A mostly helical target with no obvious pocket poses an awkward chemical problem: its leucines, isoleucines and valines sit among lysines and acids, so a binder has to cover hydrophobic surface without stranding the charges beside it. The target here was ATP synthase archaeal subunit H from a Micrarchaeota archaeon, and the binder was a 65-residue minibinder with two helices.

Target sequence: MHENPSHSVIMKTVDEIRSAEEKYDKTLTSAKEKADAILRKAKEDIAEEKAAVQEEITKHKNDMLKSGKNDIEKDVGKTLEKAKEEAERLGKKKVSQRAVLSIGKLFISQL

Starting binder: SDEEIRAALSSVNARIRSLVTELKSVMDKLEGADENVDEYIKQTFSLMGQISALKATARELERML

The predicted pose of the binder on its target:
């Protein structure tokens, strides 16, 4: 078989162009896959950071509410104790007055 | 004389009436008091003591008649 030298050169050139196109396509596909992976990683990192910040905010809110509840409970306890002490003082005062008035009224009725 | 005893008895009874009026007044003040409660209590007992003593004197004078 006599190969025509012009025919052989043409076929070799076509094969080289095809190989270059395949290499270009593989490079483009790989670059696209790397870009997609970078984007997915960034979205995951952002979601993770957002969740961590939300958890920290929730913990801080709960700590503040617990502290405020404790302060309110202390103030209510102090107010109730003061009210109890005043009620006892007033009760003793009224008993003493009532007792003396009862004695005086009895004394007058026996005159 | 009986006349002198009756005059003394009349005087003692007038003073008893005056002290009873004062006792009622102090007891009214005690009933409404928020302050000076101890002072009104002392006055109440003091007045009852004075009235008791004068009643005893009046009874003695009555026995002389």

All structures and outcomes below are predictions from a structural model, and none was verified by measurement. Mutations were always in the binder, and each variant was built on and compared with the best design so far, the reference.

The starting binder gripped the target's C-terminal end. Its first helix laid L23, M27 and L30 against the stretch from target V100 to I108, while I41, F45 and M48 on its second helix covered target V100, I103 and F107.

The thing to know about V37Y+D38Q is that it was predicted to weaken the interaction. Early in the second helix, Y37 rested on target Q97 as valine had, and Q38 only grazed target G91. The binder repositioned, losing D34's backbone hydrogen bond to target K93 and I51's contact with target L111. The start remained the reference.

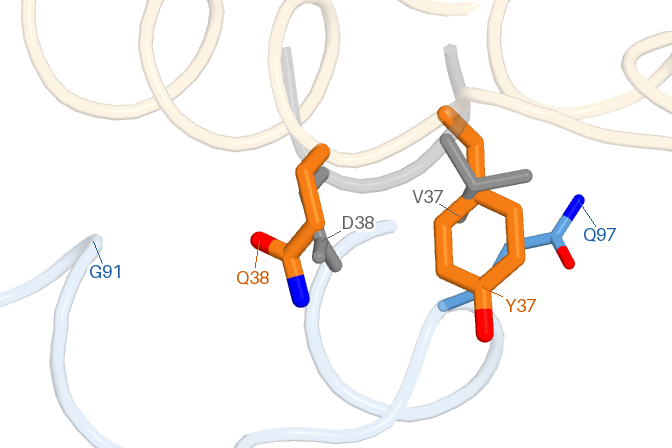
V37Y+D38Q near target G91 and Q97, with old side chains gray, new ones orange and target residues blue. Only one of the repeated predictions is pictured each time, with dashes for its possible hydrogen bonds; the text goes by what most predictions agree on, which may be fewer bonds.

Next came the binder carrying E60R+L61Y, which far outperformed the reference in predicted binding. Neither original residue, late in the second helix, had held on to the target. Now both lay against target I72, and R60 formed a salt bridge with target D75. Arginine plausibly suited this spot because its hydrocarbon stem can cover an isoleucine while its tip reaches an acid.

The binder also settled differently, giving up backbone hydrogen bonds to target K93 and Q97 and its contact with target L111 through I51. In exchange, binder D2 paired with target K61, I5 met target K69, and K42 met target E88. This became the reference.

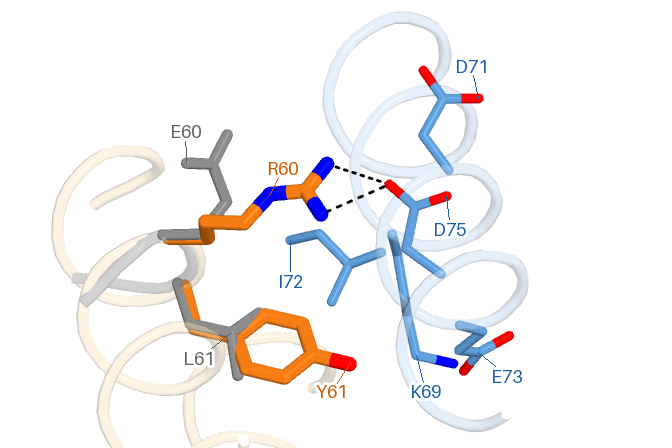
E60R+L61Y with target K69, I72 and D75.

The F45I+T57I+M64I variant had its predicted binding judged far worse. Along the second helix, F45 had spanned target A87, L90 and V100, whereas isoleucine reached only A87. I57 sat more firmly on target V76, but I64 lost methionine's fit against target L65 and G68. Shorter reach at 45 and 64 may have cost more than 57 offered.

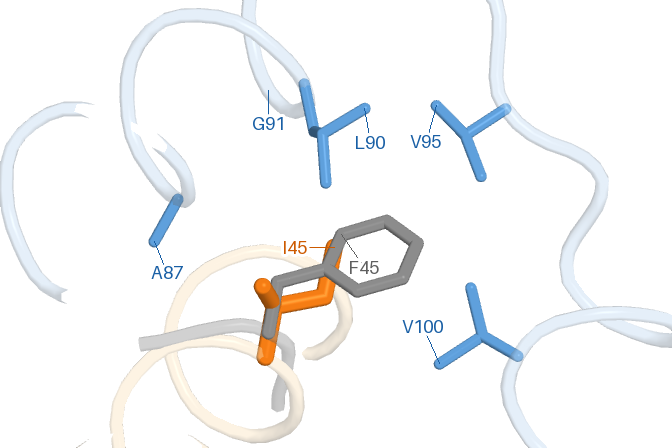
F45I with target A87, L90 and V100.

Computationally, I5S+R60E+Y61M bound very unfavorably compared with the reference. All three positions let go of the target: 5 of K69, 60 of I72 and D75, and 61 of I72. Beyond that lost packing, glutamate at 60 could not pair with target D75 and might have been repelled by it.

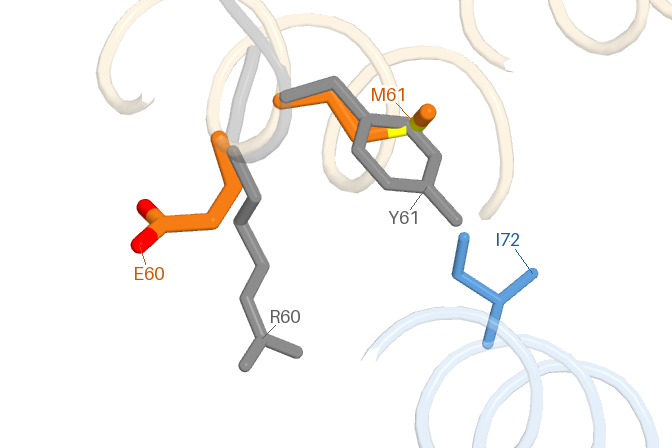
R60E+Y61M beside target I72.

For I5T+A8D+Y61W, the outcome was a binder likely much looser than the reference. On the first helix, D8 made a salt bridge with target K69, which alanine had only brushed, but T5 lost isoleucine's hold on that lysine. W61 still covered target I72. A new charge pair and a retained aromatic were apparently not enough.

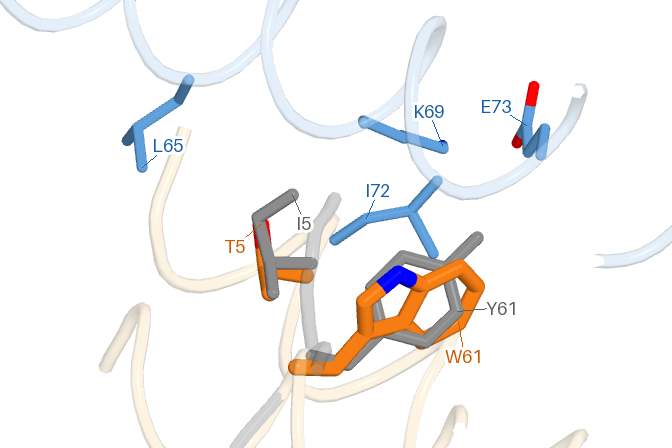
Y61W+I5T with target L65, K69 and I72.

The binder with I41Y+S46E was expected to bind far less avidly. I41 had nestled against target V95 and V100. Tyrosine kept V100, traded V95 for S96 and Q97, and hydrogen-bonded to the Q97 backbone. E46 lost serine's light touch on target K84 and A87. Distant contacts with target K61 and K69 went too, so the bulkier ring may have disturbed the overall fit.

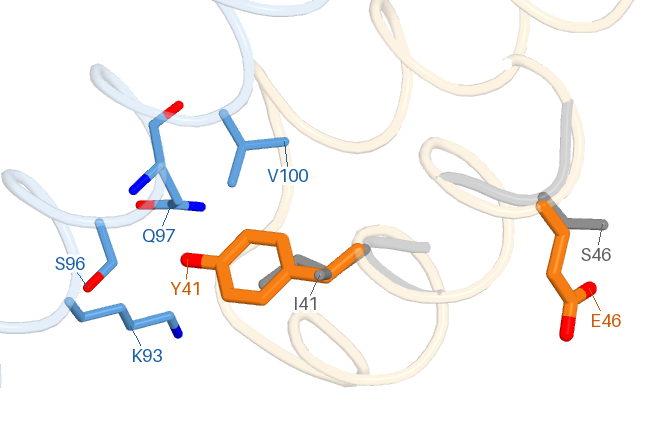
I41Y+S46E with target S96, Q97 and V100.

D2S+A53L was predicted to weaken the interaction greatly. Serine removed the salt bridge from the binder's N-terminus to target K61. In the second helix, L53 added target V76 to alanine's contact with T79, but binder contacts with target K69 and K84 disappeared, as did the salt bridge to target E88. Extra local packing did not seem to compensate.

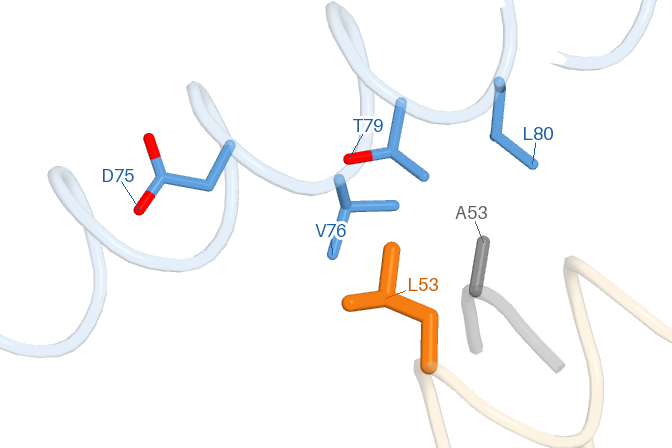
A53L with target V76 and T79.

The binder carrying T44I+T57I+Y61L badly underperformed the reference in the model. I44 touched target V100 just as threonine had, and I57 settled onto target I72, but L61 lost the tyrosine's contact with I72. Greater hydrophobicity at 44 and 57 apparently could not make up for the ring.

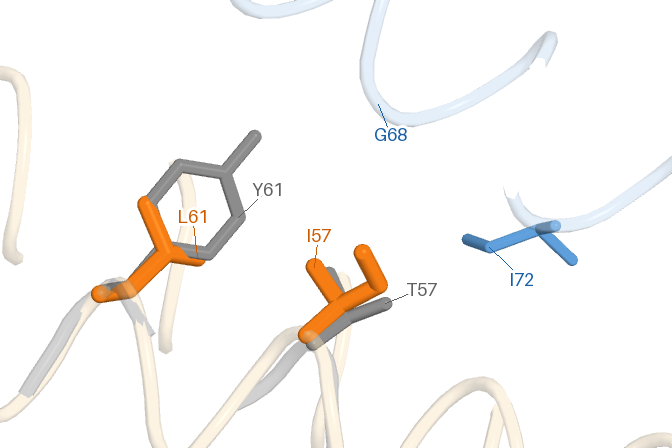
T57I+Y61L with target G68 and I72.

The modelled binding of F45I+R60A was judged far worse. This time I45 held target A87 and L90, but again missed V100. A60 scarcely reached target I72 and had no charge to offer D75. Both mutations shortened a side chain with several partners, so either could have been responsible.

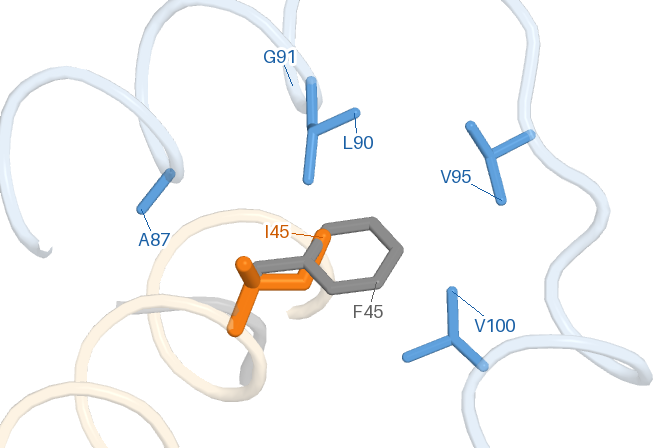
F45I with target A87, L90 and V100.

In the calculations, D2E+V37Y+K42V bound favorably compared with the reference. V42 gave up lysine's salt bridge to target E88 but lay against both A87 and E88, perhaps a snugger fit for a compact side chain. Y37 stayed on target Q97, and E2 only skimmed target K61 and L65 where aspartate had made a salt bridge.

These contacts did not fully explain the gain, and V37Y had also been in a losing variant, so no single mutation earned the credit. All three were carried forward in the new reference.

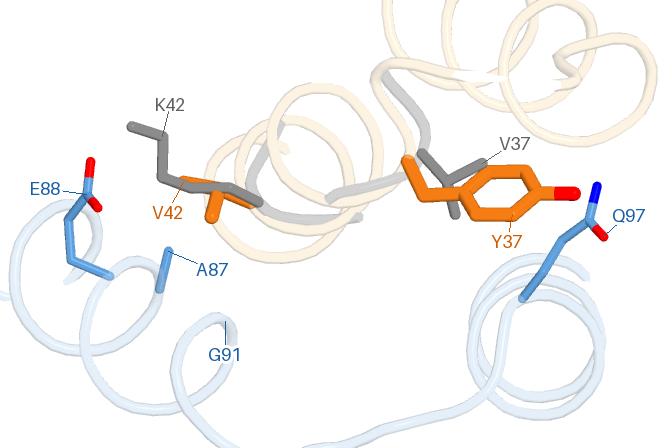
K42V+V37Y with target A87, E88 and Q97.

Y37Q+S46W+Q50V came out as likely looser than the reference. Q37 kept only a faint contact with target Q97. Midway along the second helix, W46 leaned on target K84, while V50 lost glutamine's reach to that lysine and kept only target L80. Binder L54 also slipped off L80, so the tryptophan may have gained less than was surrendered around it.

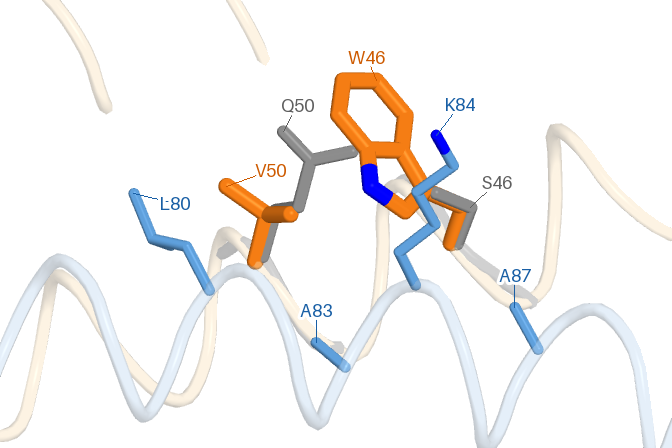
S46W+Q50V with target L80 and K84.

V42K+S46D+Y61L was expected to bind much less avidly. The restored lysine lost valine's contacts with target A87 and E88 without recovering its old salt bridge, and D46 found no partner despite nearby target K84. L61 just brushed target I72, whereas tyrosine in this reference covered both K69 and I72. Complementary charges nearby were no guarantee of a pair.

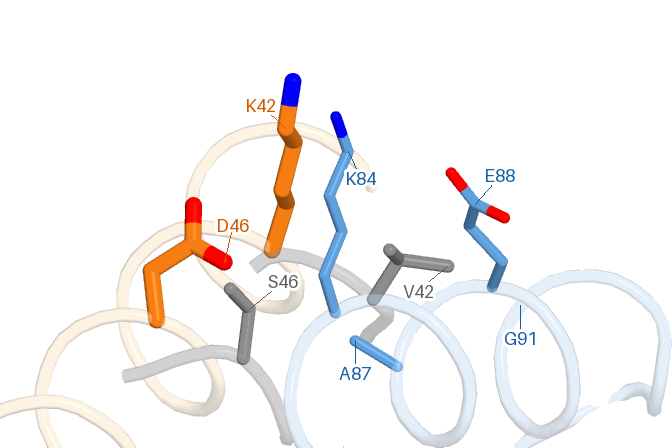
V42K+S46D with target K84, A87 and E88.

A53E+R60E sharply weakened the predicted interaction. E53 remained against target T79, as alanine had been, while E60 again abandoned target I72 and D75. Losing the arginine was the more visible cause, though an added acid at 53, also near target D75, could have contributed.

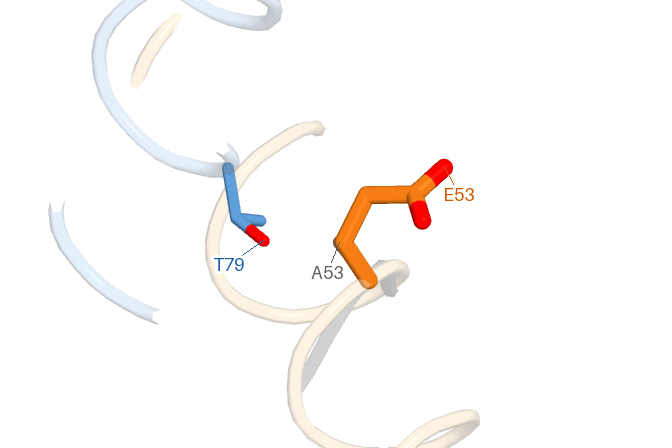
A53E beside target T79.

The binder carrying M27L+Y61M fell far short of the reference in predicted binding. On the first helix, M27 had stretched across target L101, G104, K105 and I108, and the shorter, branched leucine retained only G104. M61 kept target I72 but not K69. Binder E31 gained a salt bridge to target K105 while losing its backbone hydrogen bond to Q97. Thinner packing at both ends was a plausible cause.

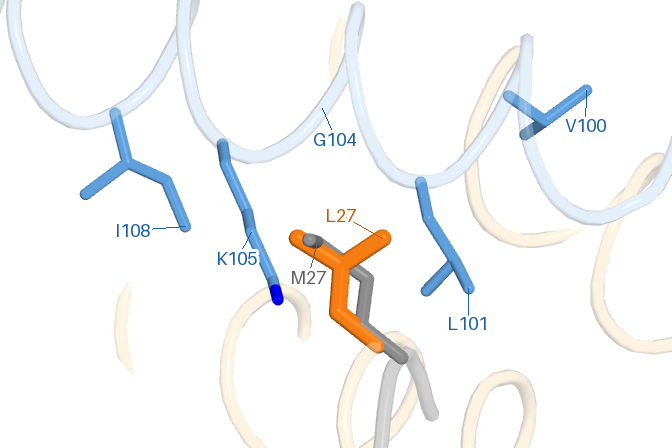
M27L with target L101, G104, K105 and I108.

E31I+Y61T was judged far worse in computed binding. I31 preserved the contact with target L101, but the backbone hydrogen bond to target Q97 vanished. T61 lost target K69 and hardly reached I72, and neighboring binder R60 came off I72 too, hinting that the ring had helped to position it.

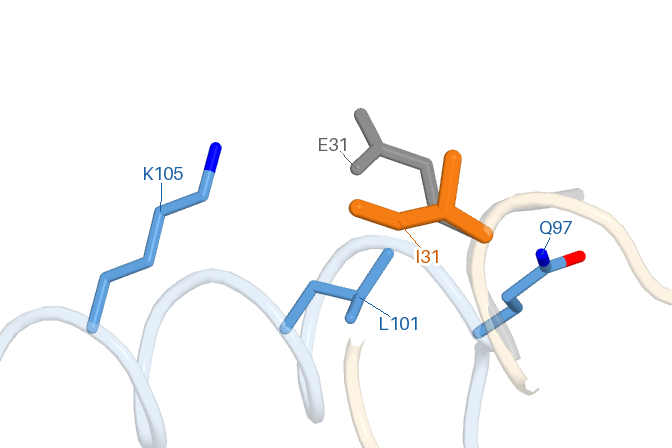
E31I with target Q97, L101 and K105.

Computationally, R15T+I41M+T57N bound unfavorably compared with the reference. T15, on the first helix, lost arginine's slight contact with target L80. M41 stayed on target V100, and N57 added target I72 to threonine's contact with V76. Binder Q50 left target K84, but these modest changes did not clearly explain the decline.

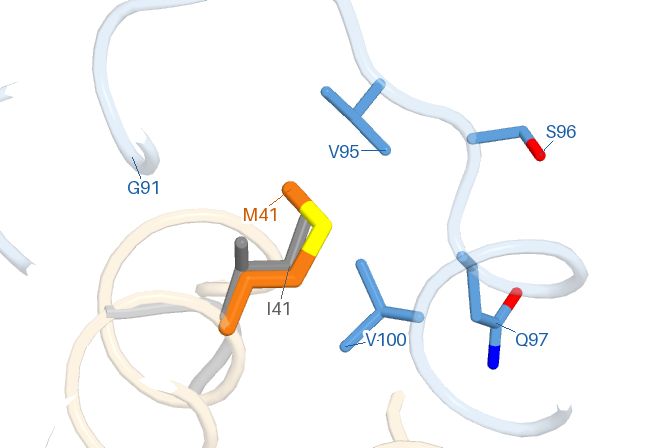
I41M with target V95 and V100.

The best design overall was therefore the start with E60R+L61Y and D2E+V37Y+K42V, which was predicted to bind far better than the original.

Final binder: SEEEIRAALSSVNARIRSLVTELKSVMDKLEGADENYDEYIVQTFSLMGQISALKATARRYERML

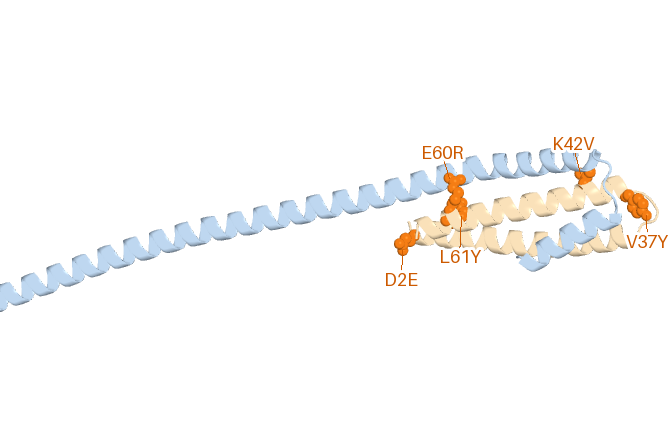
The whole final complex, with the target pale blue, the binder pale orange and side chains that differ from the start as orange spheres.

The predictions favored a binder that held both ends of this long site. Near target I72 and D75, that meant a long, positive side chain at binder position 60 and tyrosine at 61, with I5 against target K69. At the other end, they favored the reach of M27 across target L101 to I108 and of F45 from target A87 to V100, supported by hydrophobic L23, L30, I41 and M48. Between those ends, compact V42 and the longer Q50 fitted the surface around target E88 and K84.

The predictions argued against an acid or alanine at 60, smaller side chains at 5 and 61, and shorter, branched replacements at 27 and 45. Added bulk at 41, 46 or 53 and acids at 46 or 53 also appeared only in losing variants. Since mutations always came in groups, these were patterns rather than isolated effects, but a new salt bridge or hydrogen bond did not rescue the variants that gave up established packing.